A lone tryptophan sat among the leucines and charged side chains of a helical site on the target, a Pseudomonadaceae protein containing a type I restriction modification DNA specificity domain. The starting design, a 66-residue minibinder, laid its first helix along this site.

Target: MPNPSFKLSDVADVRSGYTFRGALEHDPAGDIRVLQIKDLRQSSAIEPDTLTAVSWDARTSPPLLQSGDIAVIARGDNNKAALFTGQQPVVATSQFFIVSTKKQDVLPEYLCWLINLPQSQRSLERSGSAIQAISKASLMDMKIPLPPLATQQKLIALQALWDEEDELITRLQTNREQMLQGIYQHLIKD

Starting binder: MSSSSSSSSSFFTFINFKDYIENKKLLKEVLKKQVIIIAVIFDLLGLFNDDVEEEAKEVMKKIDKL

The two are predicted to dock like this:
């Protein structure tokens, strides 16, 4: 039997991130961290200690990310998804859609991995003139194949192995660059 | 290494040789990850069997000897 397929909206709730009024300025005493698109340019992980800190001054409680929430970049042509696994208080800006799983047989790690696949990314519809944004409806309509949890876990483990391999290859390339720099310094000393 | 080696012997080898040892360790780790990755892919596709397992073990032995 083929795996059942769902829409994203069948397995998760999708909400917009928070609209901050005015520019965000870092407050070293701030108790809330703010996730912006810039924080994912050089990292695929949400790292709360690197985020802009603010003091929460709205009357309502901050709409914190929960562990297992997925932040999907809504603007631009790279709509990467990042999984939040921390406990530090983080609020994502309206530059993101926030995807929260609502079925017990869907791992958040699997869903985040699936959203990031090129095939899934190509299904997103974009609109806008100067800076395009993905349609919330097209994200909600994304097709979600749902294999057994054991298969989801194997796919997540496979991706983790590829990430570790990539890190090792990067270190090999860095070591080569350092050796070339050393050779060059030897050649230019008088 | 000779016990009578001067510090100049260590000087000649420690920069370049140390970098070589680190690269060799990293290369072994990459190769081991690739064996595991291939085995997981075969399992996901329903192709993992005794022949695949035996070949993976043989490749792991060769990697350890590098």
């Amino acid at each position: 039997m083929p795996n059942p397929s769902f829409k994203l909206s069948d397995v998760a709730d999708v909400r917009s991130g928070y609209t901050f009024r005015g520019a965000l300025e870092h407050d070293p005493a701030g108790d809330i961290r703010v996730l912006q698109i810039k924080d994912l340019r050089q990292s695929s992980a949400i790292e709360p200690d690197t985020l802009t800190a603010v003091s929460w001054d709205a009357r309502t409680s901050p709409p914190l990310l929960q562990s297992g929430d997925i932040a999907v970049i809504a603007r631009g042509d790279n709509n990467k998804a990042a999984l939040f696994t921390g406990q530090q208080p983080v609020v994502a800006t309206s530059q993101f859609f926030i995807v929260s799983t609502k079925k017990q047989d869907v791992l958040p790690e699997y869903l985040c991995w699936l959203i990031n696949l090129p095939q899934s990314q190509r299904s997103l519809e974009r609109s806008g003139s100067a800076i395009q944004a993905i349609s919330k409806a097209s994200l909600m309509d994304m097709k979600i194949p749902l294999p057994p949890l054991a298969t989801q876990q194997k796919l997540i483990a496979l991706q983790a192995l590829w990430d570790e391999e990539d890190e090792l290859i990067t270190r090999l390339q860095t070591n080569r660059e350092q050796m070339l720099q050393g050779i060059y310094q030897h050649l230019i000393k008088d | 290494m000779s016990s009578s080696s001067s510090s100049s012997s260590s000087f000649f080898t420690f920069i370049n040789f140390k970098d070589y040892i680190e690269n060799k360790k990293l290369l072994k780790e990459v190769l081991k990850k690739q064996v595991i990755i291939i085995a997981v892919i075969f399992d996901l596709l329903g192709l993992f069997n005794d022949d695949v397992e035996e070949e993976a073990k043989e490749v792991m032995k060769k990697i350890d000897k590098l």

Every structure and outcome here was computed rather than measured, so effects on binding are plausible guesses. Residues numbered above 66 belong to the target, and the rest to the binder.

## Design 1

L26V/L27V/V40L changed three hydrophobic residues: L26 lay against R171 and L172, L27 grazed L172, and V40 touched L158. According to the prediction, the binder was no better or worse at holding the target. V26 traded R171 for L168, V27 settled against L172, and L40 added K154 and A157, but E22 lost its salt bridge to R171. Gains and losses may have cancelled, and the start was retained.

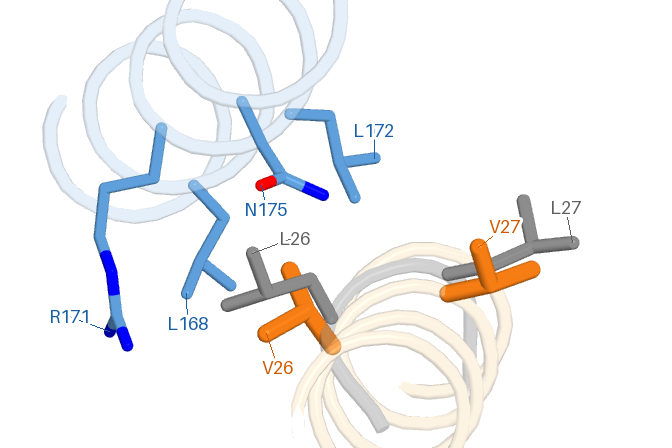
L26V/L27V is shown near L168, R171, L172 and N175, with old side chains gray, new ones orange and target residues blue. Here and below, any dashes link polar atoms that lie close in one sampled model; the text follows the consensus of the predictions, so the two can differ.

## Design 2

E29V replaced a glutamate that rested on L168. Predicted binding went down, and the mutation was dropped. No reliable pose emerged. Perhaps this position needed a long side chain, able to cover the leucine while keeping a polar tip in water.

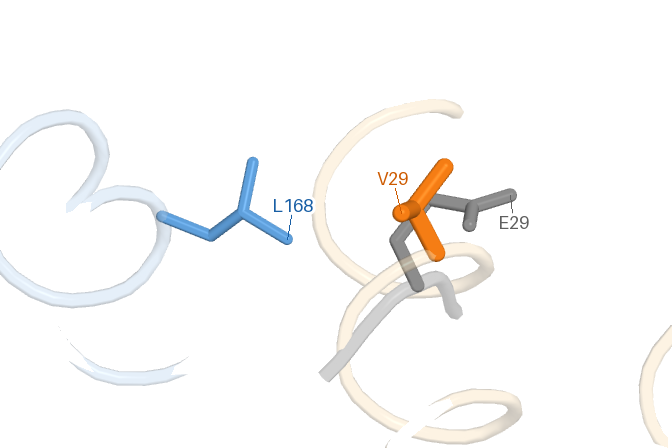
E29V is shown beside L168.

## Design 3

D43S removed an aspartate that leaned on K154 and formed a salt bridge with it. The binder likely ranked below the start, which stayed the best design so far. The variant could not be placed with confidence, suggesting that the starting interface depended on this charge pair.

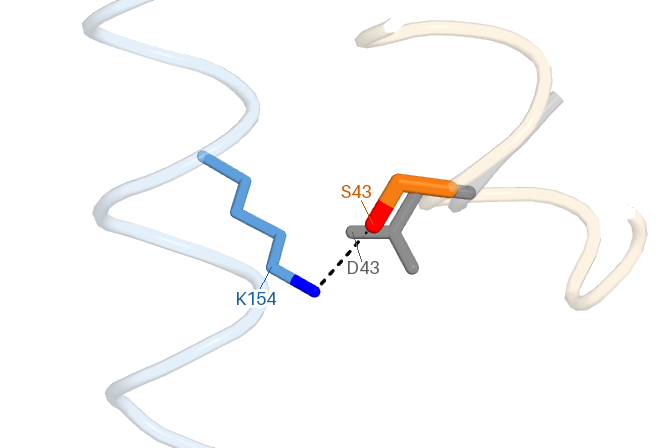
D43S is shown beside K154.

## Design 4

D19E/V30L/D43P/L44N altered D19, which brushed M179; V30, on L168 and I169; D43, paired with K154; and L44, on K154 and L155. The result was a weaker predicted binder and was discarded. Its pose was uncertain. Proline can disrupt a helix and asparagine offers little hydrophobic surface, but no single mutation could be blamed.

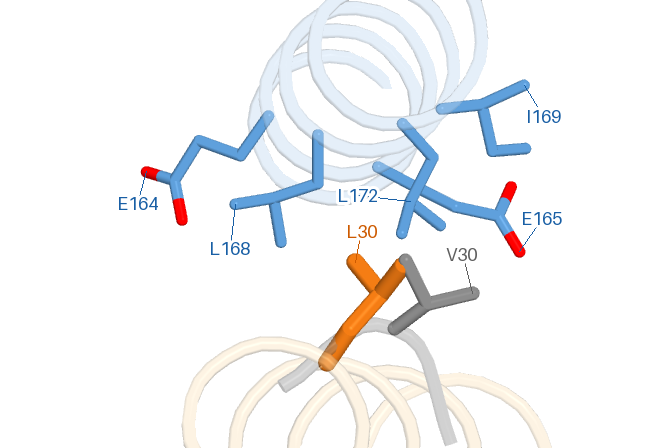
V30L, overlaid on the earlier pose, is shown near L168, I169 and L172.

## Design 5

V30I/K33R/V40A/L44Q revisited V30 and L44, along with V40, on L158, and K33, which touched E165 and formed a salt bridge with E164. The prediction made this binder worse at holding the target, so it was set aside. No dependable pose was found. Thinning the hydrophobic cover at both 40 and 44 was one possible cause.

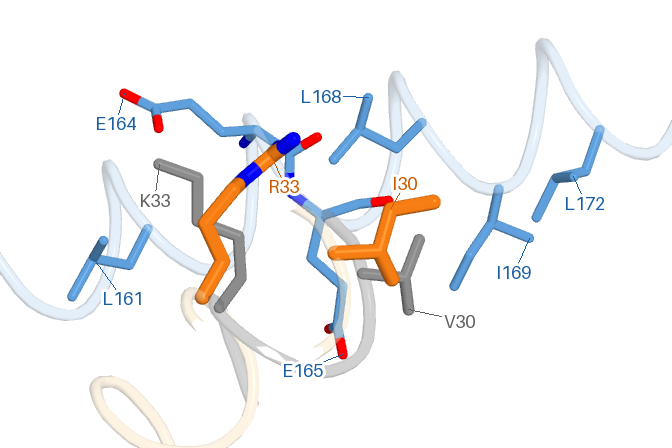
V30I/K33R, overlaid on the earlier pose, is shown near E164, E165, L168 and I169.

## Design 6

I36K put a charge in place of an isoleucine touching L161. Modelled binding stayed put, and the start was kept. K36 still lay against L161, presumably because the carbon stem of lysine could stand in for isoleucine.

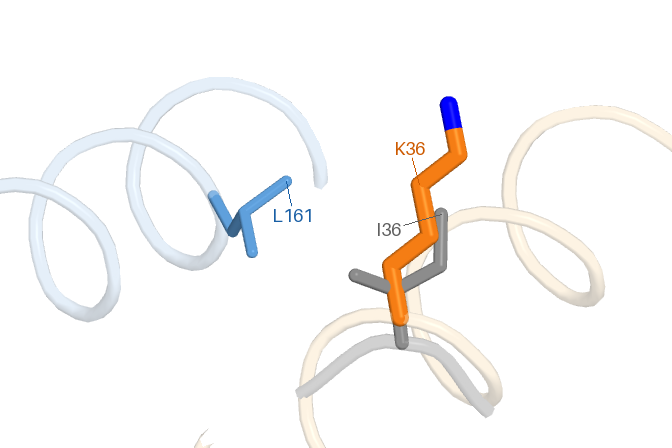
I36K is shown beside L161.

## Design 7

N16M/D19K/V30I/D43S changed N16, which had no lasting target contact, together with D19 near M179, V30 on L168 and I169, and D43 on K154. The binder likely ranked above the start and became the best design so far.

M16 covered M179 and I183, while K19 lay on M179 and hydrogen-bonded to N175 and Q178. I30 additionally reached L172, S43 hydrogen-bonded to K154, and the unchanged F12 met I183 and H186. The longer interface may have compensated for D43S, which had been unfavorable alone, though the individual contributions were not separated.

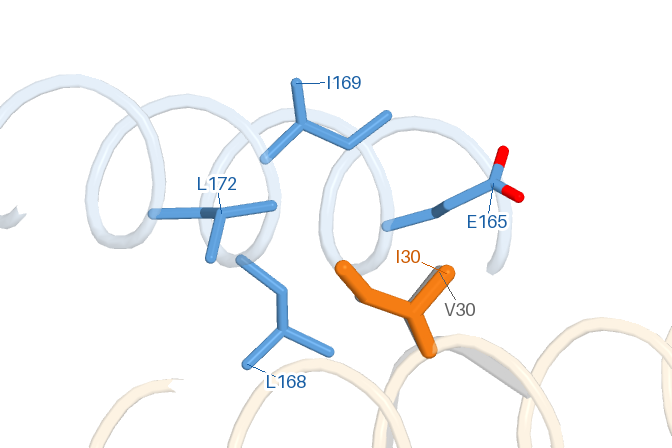
V30I is shown near E165, L168, I169 and L172.

## Design 8

I37A shortened an isoleucine nestled against L158, L161 and W162. The binder ended up weaker in the prediction, and I37 was kept. Alanine only skimmed those three residues, probably leaving the hydrophobic patch around the tryptophan underfilled.

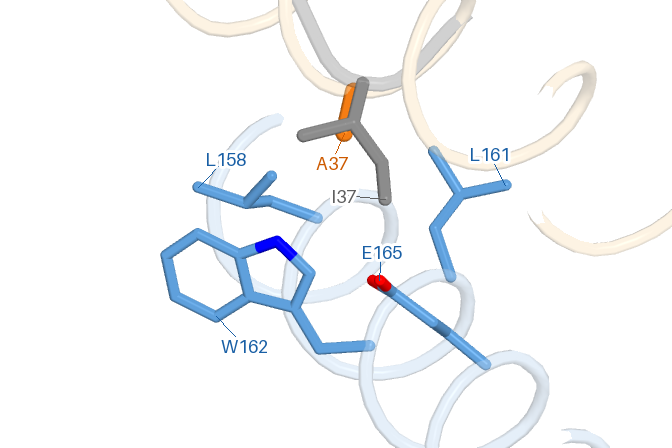
I37A is shown near L158, L161 and W162.

## Design 9

L27Q made a residue touching L172 polar. According to the prediction, the binder held the target better, and the mutation was carried forward. Q27 still touched L172. Elsewhere, K33 and I37 picked up E165, and L158 passed from I37 to L44, while N23 lost its hydrogen bond to N175. These shifts did not clearly explain the gain.

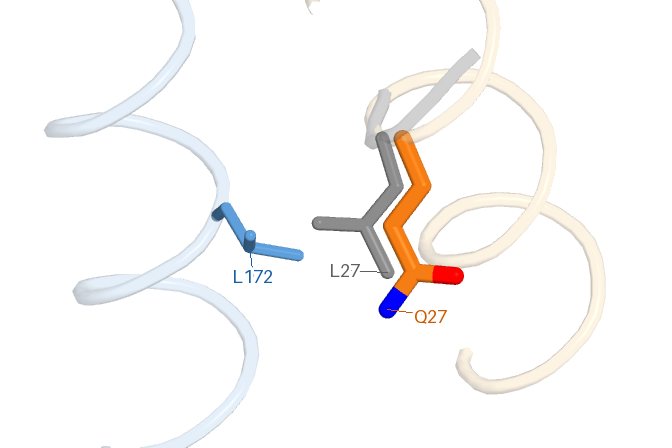
L27Q is shown beside L172.

## Design 10

F12L/I36P/I37N/I41F changed F12, on G182, I183 and H186; I36, on L161; I37, on L161, W162 and E165; and I41, on L158 and W162. Predicted binding fell sharply, and the design was rejected. No trustworthy pose remained. A mid-helix proline and a polar residue facing the tryptophan were both plausible, unproven causes.

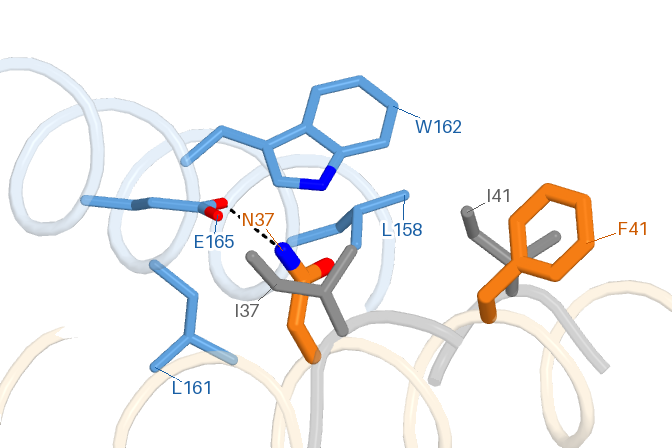
I37N/I41F is shown near L158, L161, W162 and E165.

## Design 11

K33V replaced a lysine that touched L161, E164 and E165 and formed a salt bridge with E164. The binder likely ranked above the best design so far and took its place. V33 kept all three neighbors without the bridge, and N23 regained its hydrogen bond to N175, although S8 lost one to K189. Compact packing apparently mattered more here than charge pairing.

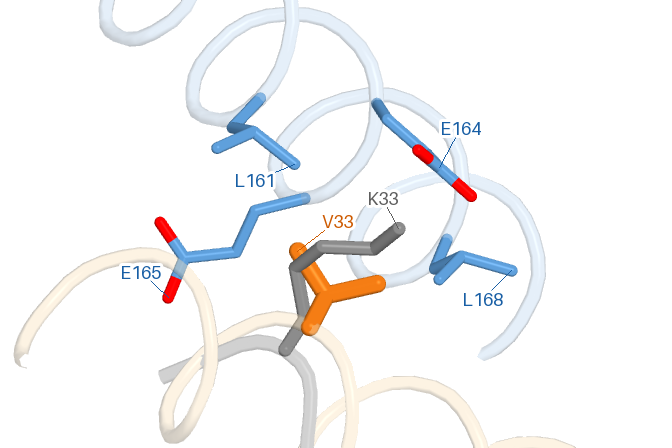
K33V is shown near L161, E164, E165 and L168.

## Design 12

N23D/E29Q/V59A changed N23, which touched L172 and hydrogen-bonded to N175; E29, on L168; and V59, on the second helix with no persistent target contact. The result was a stronger predicted binder, and all three mutations were kept. D23 stayed on L172 but exchanged N175 for a salt bridge with R176. Q29 remained on L168, and A59 stayed clear of the target. The new charge pair may have helped, but it was not tested alone.

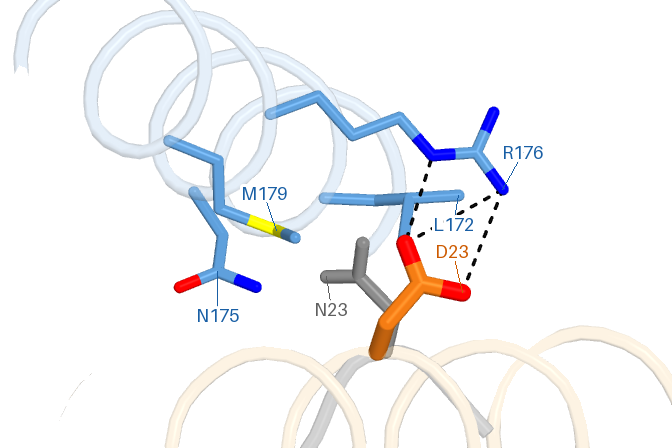
N23D is shown near L172, N175, R176 and M179.

## Design 13

S9E added a charge at a position with no regular target contact. The prediction left the binder no better or worse at holding the target, and the mutation was not adopted. E9 only grazed H186 and K189, probably too peripherally to matter.

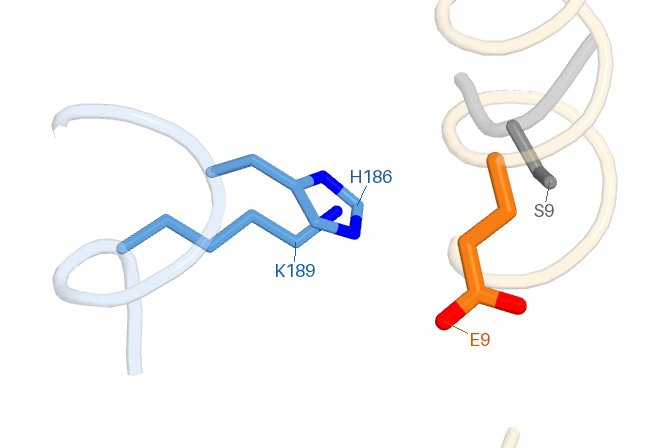
S9E is shown near H186 and K189.

## Design 14

E22Y/Q29D/S43W/L44W altered E22, salt-bridged to R171; Q29, on L168; S43, hydrogen-bonded to K154; and L44, on K154, L155 and L158. Computed binding dropped steeply, and the design was discarded. Its placement was unreliable. The removed charge, the shorter residue at 29 and two bulky neighboring tryptophans could each have contributed.

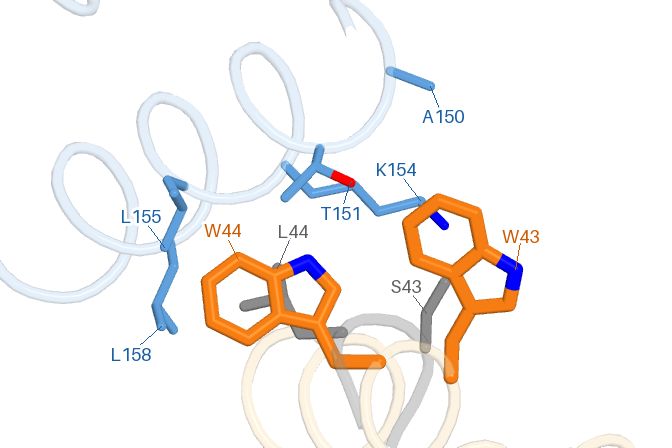
S43W/L44W, overlaid on the earlier pose, is shown near T151, K154, L155 and L158.

## Design 15

E22D/L26I/I30L/L44W changed E22, paired with R171; L26, on R171 and L172; I30, on L168, I169 and L172; and L44, on K154, L155 and L158. The binder likely ranked below the best design so far and was not kept.

D22 lost the salt bridge, presumably for lack of reach. I26 added L168, and L30 traded L172 for E165. W44 kept the leucine's partners, but V40 left L158 and S43 lost its hydrogen bond, hinting at crowding. The loss could not be assigned to one mutation.

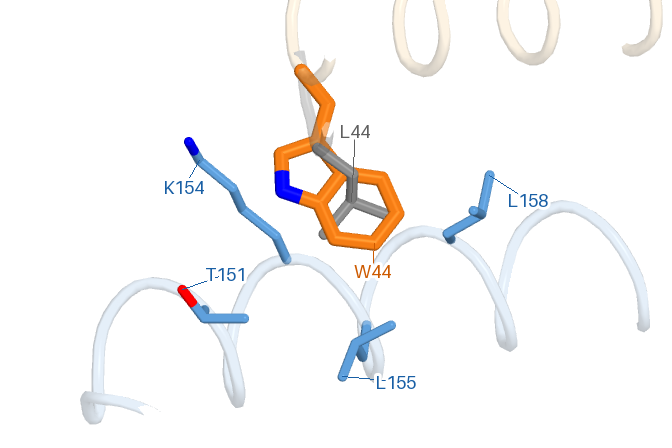
L44W is shown near T151, K154, L155 and L158.

## The best design

Design 12 was the best overall, predicted to bind far better than the start and with a confidently modelled interface. It carried N16M/D19K/N23D/L27Q/E29Q/V30I/K33V/D43S/V59A.

Final binder: MSSSSSSSSSFFTFIMFKKYIEDKKLQKQILKVQVIIIAVIFSLLGLFNDDVEEEAKEAMKKIDKL

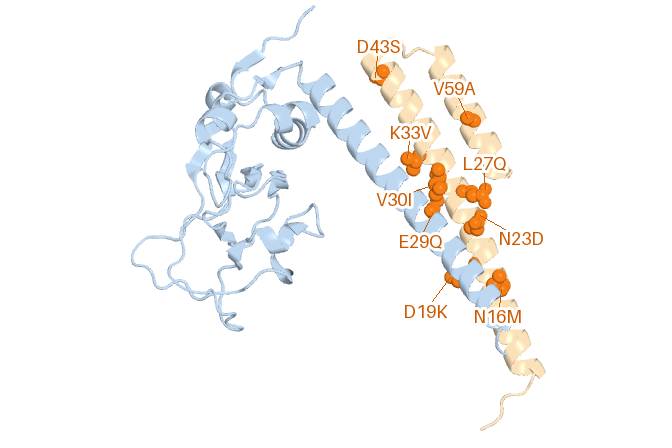
The final complex is shown with the target pale blue, the binder pale orange and side chains that differ from the start as orange spheres.

The predictions favored one long helix covering the target's hydrophobic stripe. I37 lay against L161 and W162, with V40, I41 and L44 around L158, L26 and I30 over L168 to L172, and F12 and M16 extending the cover to I183. Single mutations supported a substantial hydrophobic side chain at 37, a compact one at 33 and glutamine at 27, while 36 tolerated lysine.

Among polar contacts, the favored design placed E22 at R171, D23 at R176 and K19 at N175 and Q178, though none was tested alone. Position 29 seemed to suit a long polar residue, and serine at 43 appeared acceptable only alongside the longer interface.

The predictions disfavored alanine at 37 and valine at 29. On weaker evidence from combined mutations, they also argued against proline in the binding helix, losing the glutamate at 22, and polar or very bulky residues at 44.